Engineer: The target is the cell division control protein 6-like protein from Halorubrum: MIDDHIERLRTLVQRGRLQNKIRDQTEHAQYILEAIATLAKEGELPARSKEIQTVYETVADAHGASPLTTLKSVQDRLSDLHMLGFLIRHEQNQGRSGGQYYEYELDLDPNIVVQTRKKIAEQTR

The starting binder is a nanobody: QLQLVESGGGLVQAGGSMRLSCAASRNIFLLEMGWHRQAPGKQRELVAKIVLEVTAYADSVKGRFTISRDNTKNTVYLQMNSLKVEDTAVYYCAALDGKTDQDYWGQGTQVTVSS

Folding the sequences together gives this model.
Amino acid sequence: MIDDHIERLRTLVQRGRLQNKIRDQTEHAQYILEAIATLAKEGELPARSKEIQTVYETVADAHGASPLTTLKSVQDRLSDLHMLGFLIRHEQNQGRSGGQYYEYELDLDPNIVVQTRKKIAEQTR
Amino acid sequence: QLQLVESGGGLVQAGGSMRLSCAASRNIFLLEMGWHRQAPGKQRELVAKIVLEVTAYADSVKGRFTISRDNTKNTVYLQMNSLKVEDTAVYYCAALDGKTDQDYWGQGTQVTVSS
Repeated sequence: MIDDHIERLRTLVQRGRLQNKIRDQTEHAQYILEAIATLAKEGELPARSKEIQTVYETVADAHGASPLTTLKSVQDRLSDLHMLGFLIRHEQNQGRSGGQYYEYELDLDPNIVVQTRKKIAEQTR
Repeated sequence: QLQLVESGGGLVQAGGSMRLSCAASRNIFLLEMGWHRQAPGKQRELVAKIVLEVTAYADSVKGRFTISRDNTKNTVYLQMNSLKVEDTAVYYCAALDGKTDQDYWGQGTQVTVSS
């Protein structure tokens, strides 16, 4: 009983820290995280930048925002999110003609991302 | 490749409802599916789109139209309620494959809303 109570407190603190970390990101980085979390919940990670961009654009549109217009802009945000510890980045090779590309996985519970974004959206409507 | 066939269009009175269907020739689960419409003399415009569980709507149809899909039937639907004369258009089903960046379009189905 006491051990269960302590474990619940630790989980709440960790969730709160992750929620604050998400809130600190720019609006469009948060939409990109939401897109990645949506892919995660459907078992569709790891995913390439272009696949993430497609979902991200609809997420941005759903929130009434204009999406970033280039793949490079999305890739820059993905690189930033990886550096900040939100994402695991996998380097892949499509053979000699295809070159090198990255795939991304979410490095936190996707439900934390979705729930944090929902809460933010409710506060700013 | 991917073939899209729209159905369900026709004549309906203002205030009425209609449901469009778009049958796809293969699995649509990871595709961005959408409905566009083109009224006479106007440019084609996005009406609604869906990817995974995320939906987005044009302002002119929010609250009246609902996009949905049935992955087991490879079919996307547009439920249109509270129809207005200005909703009269040819409605096109579209798909975007994010992996190949290829667009696919149906032939369109006419929706006519009479006063």

Where do they meet?

Analyst: On a mostly helical, acid-rich surface running from target Thr38 to Ala62. The binder's CDR1 reaches target Glu42, Glu44 and Thr58, CDR2 covers a patch including Leu39, Val55, Val59 and Asp61, and CDR3 meets Lys50 and Glu51. Numbering is sequential along each chain and follows no antibody scheme. Every structure and outcome here is predicted, and none rests on a binding measurement.

Engineer: What does F29H/L96Y do?

Analyst: Computed binding goes up, and this variant becomes the parent sequence, the basis for further substitutions and comparisons. In CDR1, Phe29 lies against target Glu42 and Glu44, whereas His29 hydrogen-bonds to Glu44. In CDR3, Tyr96 rests on target Thr54, which Leu96 hardly reaches. Either change could be responsible.

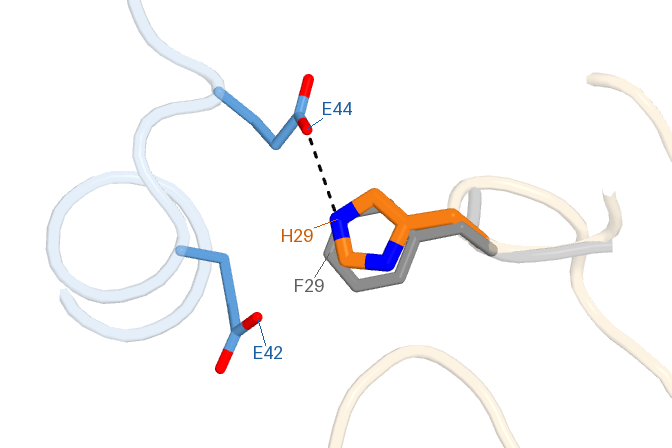
F29H beside target Glu42 and Glu44, with the old side chain gray, the new one orange and target residues blue. Each close-up shows one of several predicted models, with close polar atoms joined by dashes; some don't hold up in repeat predictions, and the text doesn't count them.

Engineer: And E32P/Q102Y?

Analyst: That pair sends computed binding down. Proline in CDR1 gives up Glu32's hydrogen bond to target Thr58 and most of its contact with Thr54. Binder position 102 has no steady contact either way, so proline is the likelier cause, though it is not isolated.

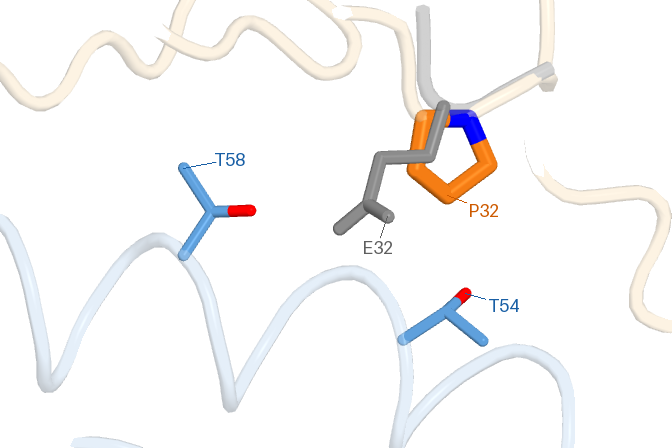
E32P with target Thr54 and Thr58.

Engineer: What if Y96L restores the leucine?

Analyst: Computed binding holds about level, and the parent sequence keeps Tyr96. Its packing against target Thr54 appears dispensable, which points to F29H as the source of the earlier gain. A ring that donates hydrogen bonds plausibly suits the target's glutamates better than phenylalanine does.

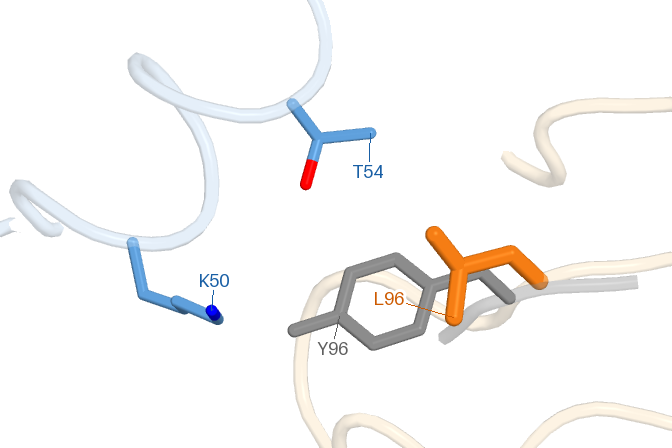
Y96L near target Lys50 and Thr54.

Engineer: How does L30S fare in CDR1?

Analyst: It takes computed binding up and joins the parent sequence. Leu30 presses against target Glu44, while serine only grazes it. Binder Lys99 now forms a salt bridge with Glu44, although binder Asp101 loses its bridge to target Lys50. Removing a greasy neighbour may free the glutamate for a charged partner.

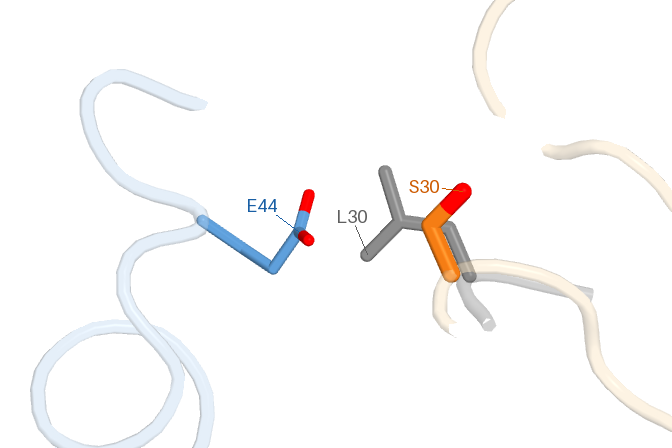
L30S next to target Glu44.

Engineer: What about E32L?

Analyst: Computed binding goes up, so Leu32 is carried forward. It keeps the contact with target Thr54 and forfeits the hydrogen bond to Thr58. Shedding a negative charge against an acidic surface is probably worth more than that bond. Proline also removes the charge, but it packs poorly here and constrains the backbone.

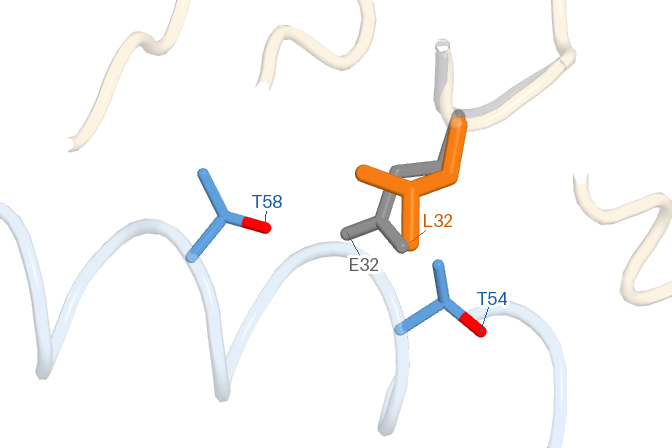
E32L with target Thr54 and Thr58.

Engineer: In CDR2, what comes of K49H/V54N?

Analyst: Computed binding goes down sharply. In the parent sequence, Lys49 forms a salt bridge with target Asp61, and Val54 sits against target Thr58 and Val59. The variant cannot be placed reliably on the target, so its contacts are unknown. Losing a positive charge and a nonpolar side chain together may be too much.

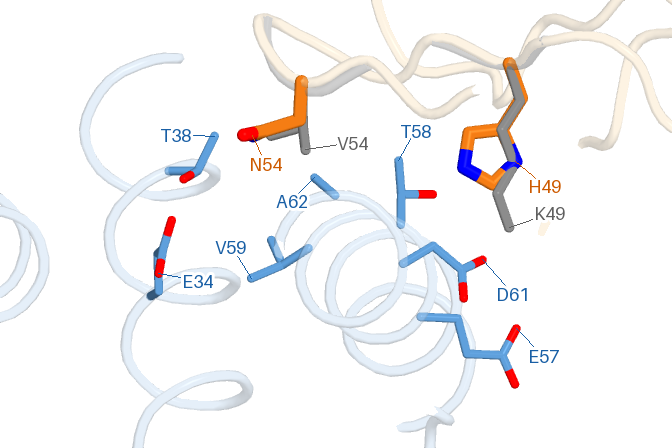
K49H/V54N laid onto the parent sequence's pose, with target residues including Thr58, Val59 and Asp61.

Engineer: And G98P in CDR3?

Analyst: With proline, computed binding goes up, and the parent sequence adopts it. Gly98 only brushes target Lys50, Glu51 and Thr54, while the proline ring fits against all three. That packing, perhaps helped by a stiffer loop, seems to outweigh a lost salt bridge between binder Lys99 and target Glu51.

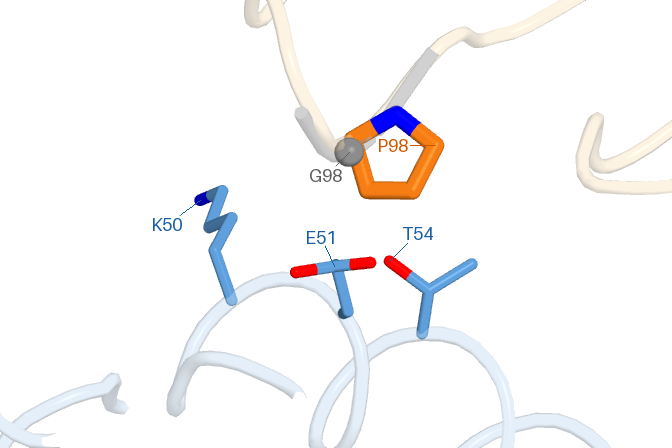
G98P among target Lys50, Glu51 and Thr54.

Engineer: What happens with L52N?

Analyst: Computed binding goes down. Leu52 in CDR2 covers target Thr38, Leu39 and Glu42. Asparagine hydrogen-bonds to Glu42 and Glu44 but leaves the other two. Binder His29 also loses a hydrogen bond to the Glu42 backbone, and binder Lys99 its bridge to Glu44. The new polar contacts apparently cannot repay these losses.

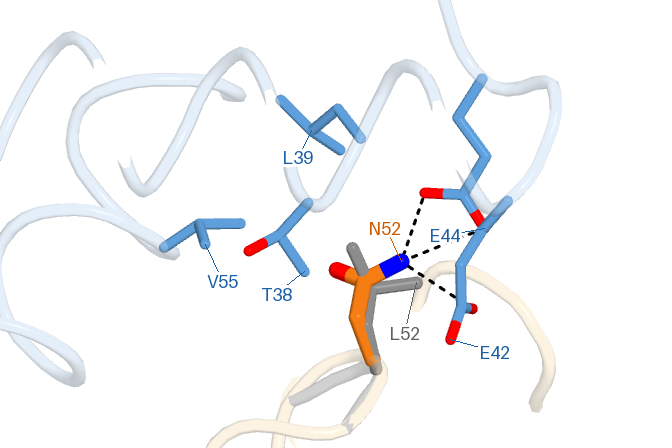
L52N with target Thr38, Leu39, Glu42 and Glu44.

Engineer: Suppose it is paired, as V51I/L52N?

Analyst: Relative to the parent sequence, computed binding again goes down. Binder Ile51 adds target Thr54 to valine's contacts with Val55 and Thr58. Binder Asn52 touches target Thr38 and Glu42 but still misses Leu39. Both asparagine variants lose that nonpolar contact, which suggests it matters.

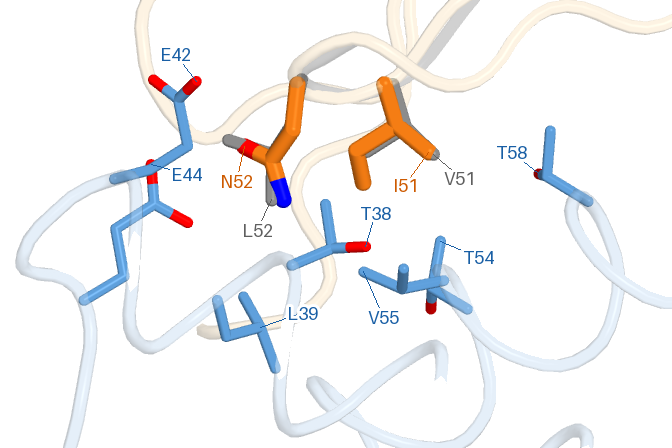
V51I/L52N with target residues including Leu39, Glu42, Thr54 and Val55.

Engineer: What does the double reversion Y96L/P98G give?

Analyst: It brings computed binding down. The binder's hold on target Lys50, Glu51 and Thr54 loosens at these positions, although binder Asp101 regains its bridge to Lys50. Since Y96L alone is neutral in an earlier background, the missing proline is the probable cause.

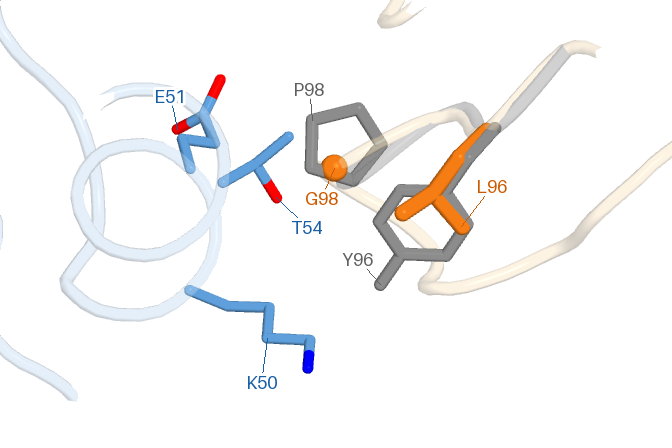
Y96L/P98G beside target Lys50, Glu51 and Thr54.

Engineer: How about E53S/T55A in CDR2?

Analyst: Computed binding is essentially unchanged, and neither substitution is kept. Serine removes Glu53's negative charge near target Glu42, but also most of its contact with Thr38, so the effects may cancel. Binder position 55 only skims target Thr58 and Ala62 with either side chain.

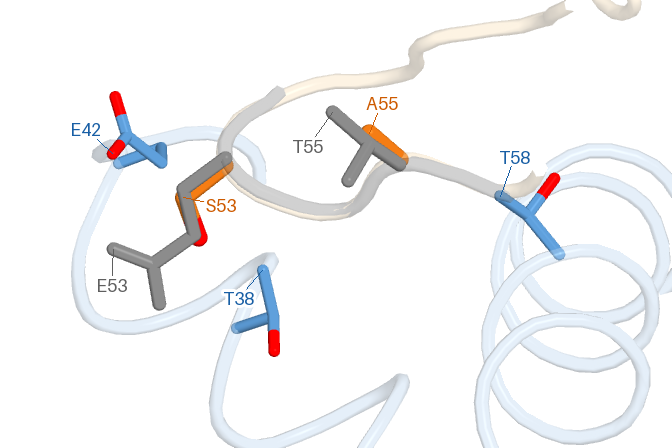
E53S/T55A near target Thr38, Glu42 and Thr58.

Engineer: And K49S?

Analyst: Here computed binding goes down. Binder Lys49 lies along target Thr58 and Asp61 and pairs with the aspartate's charge. Serine is short and neutral, retaining only a faint touch on Thr58. The position seems to need reach, positive charge or both.

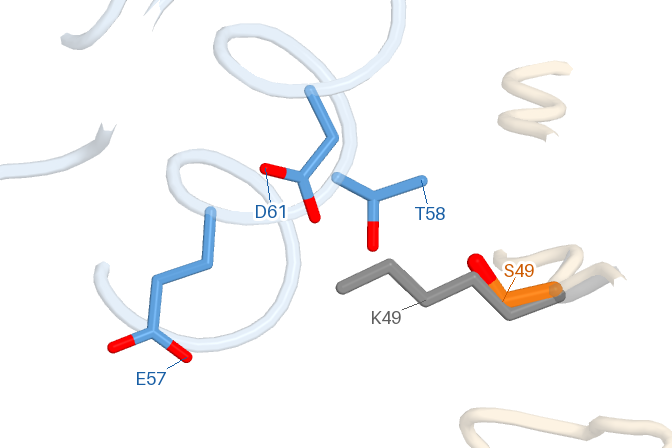
K49S facing target Glu57, Thr58 and Asp61.

Engineer: What is the result of V51L/P98D?

Analyst: Computed binding goes down a long way. Binder Leu51 trades target Thr58 for Thr54. Binder Asp98 keeps proline's neighbours and hydrogen-bonds to target Thr54, but places an acid beside Glu51. Binder Lys99 switches its salt bridge from target Glu44 to Glu51. Repulsion, a looser loop and leucine's different shape could all contribute.

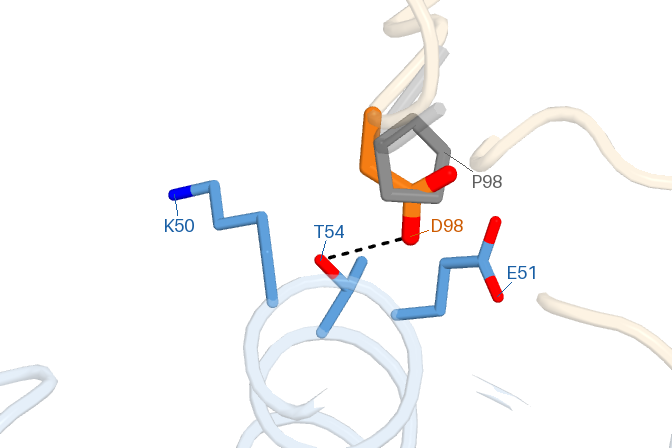
P98D among target Lys50, Glu51 and Thr54.

Engineer: What about T55S?

Analyst: It leaves computed binding about where it is, so the parent sequence retains threonine. Both side chains scarcely reach target Thr58 and Ala62, so removing a methyl group presumably takes little from the interface.

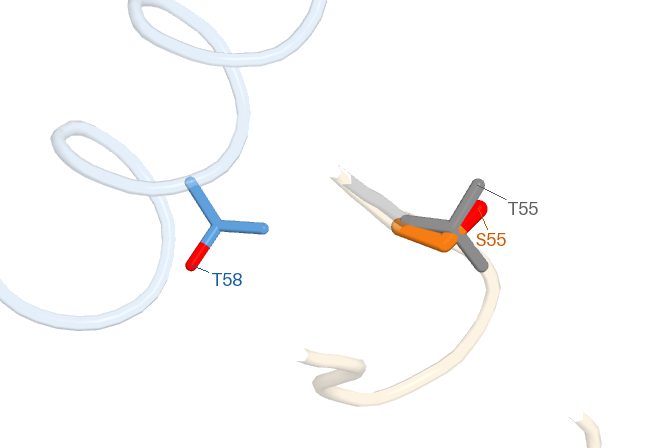
T55S near target Thr58.

Engineer: And L32T/T55Q?

Analyst: For this pair, computed binding goes down. Binder Thr32 largely loses leucine's contact with target Thr54, while binder Gln55 stays peripheral. Binder Lys99 also moves its bridge from target Glu44 to Glu51. Given the tolerance at position 55, the shorter, more polar residue at 32 is the likelier cause.

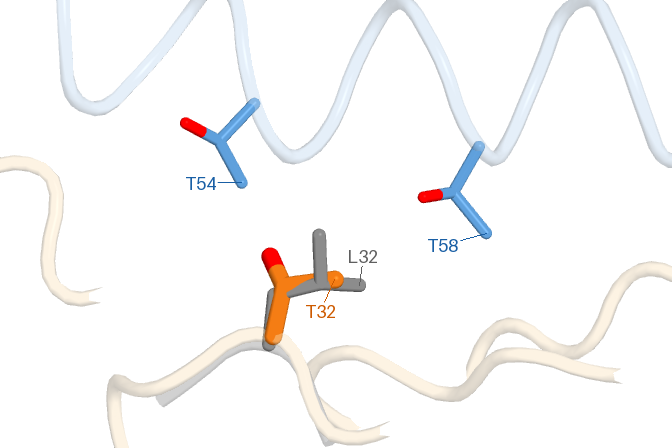
L32T with target Thr54 and Thr58.

Engineer: What does T55Y do?

Analyst: Computed binding stays much the same, and tyrosine is not adopted. Even this large ring makes only glancing contact with target Thr58 and Ala62. Extra bulk seems to offer little where it finds no surface to settle on.

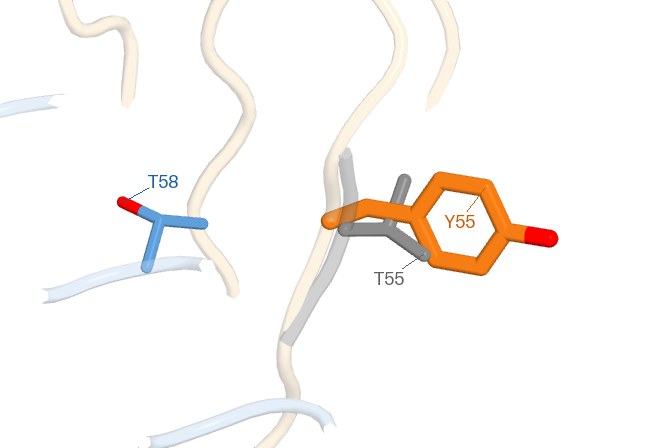
T55Y near target Thr58.

Engineer: How does Y96F compare?

Analyst: There is no appreciable shift in computed binding, so Tyr96 stays. Phenylalanine leans on target Lys50 instead of Thr54. With leucine also tolerated, neither the hydroxyl nor the ring looks essential.

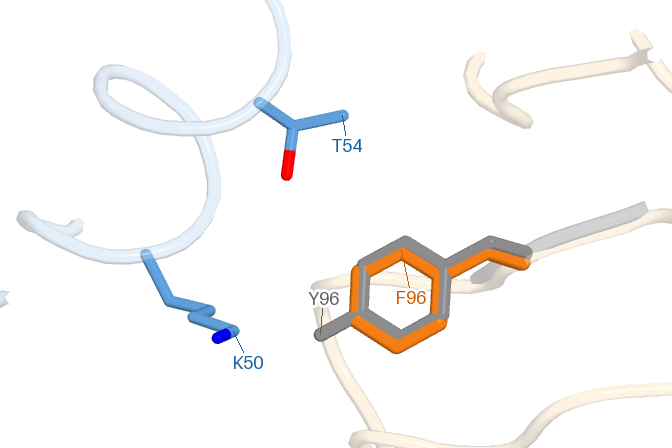
Y96F beside target Lys50 and Thr54.

Engineer: And P98I?

Analyst: Isoleucine takes computed binding down. It touches target Glu51 and Thr54 but loses Lys50, and binder Lys99 loses its bridge to target Glu44. Nonpolar bulk alone therefore seems insufficient, and proline's shape or backbone restraint is probably what counts.

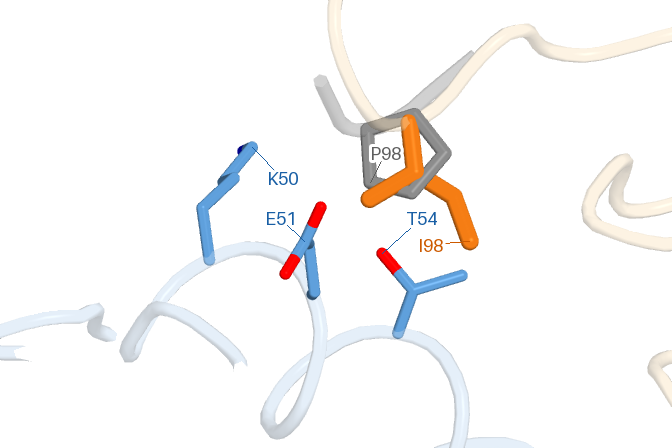
P98I among target Lys50, Glu51 and Thr54.

Engineer: What does V54N do by itself?

Analyst: Computed binding goes down. Asparagine meets target Thr58 and Val59 just as valine does, so the contacts do not explain it. Burying a polar amide may be costly. The drop is smaller than for K49H/V54N in an earlier background, suggesting that K49H adds harm of its own.

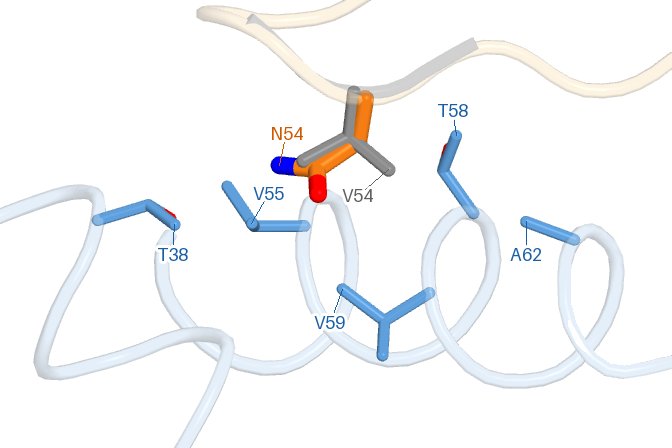
V54N with target residues including Thr58 and Val59.

Engineer: Which design comes out best overall?

Analyst: The one carrying F29H/L30S/E32L/L96Y/G98P, whose computed binding is far above that of the start and whose interface is confidently predicted. Its sequence is: QLQLVESGGGLVQAGGSMRLSCAASRNIHSLLMGWHRQAPGKQRELVAKIVLEVTAYADSVKGRFTISRDNTKNTVYLQMNSLKVEDTAVYYCAAYDPKTDQDYWGQGTQVTVSS

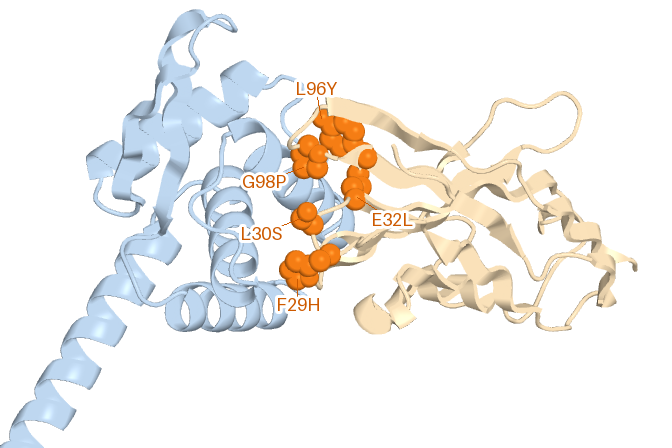
The whole final complex, with the target pale blue, the binder pale orange and side chains that differ from the start as orange spheres.

Engineer: So what does this target want from a binder?

Analyst: The predictions favor nonpolar packing on the helical surface, with hydrogen-bond donors and positive charges facing the acids. For packing, they favor binder Leu52 on target Thr38 and Leu39, binder Val54 on target Thr58 and Val59, binder Leu32 on target Thr54, and a compact, rigid Pro98 against target Lys50, Glu51 and Thr54. Binder Val51 also sits in this patch, though no variant changes it alone.

Around that packing, binder His29 hydrogen-bonds to target Glu44 and the Glu42 backbone, and binder Lys49 pairs with target Asp61. Binder Lys99 bridges to target Glu44, a contact that several poorer variants lose. Binder positions 55 and 96 tolerate every replacement tried.

The predictions disfavor asparagine at binder positions 52 and 54, a short neutral residue at 49, leucine at 30, and an acid or a poorly packing side chain at 32. They also suggest that a new hydrogen bond is a poor trade when it costs a well-fitted nonpolar contact.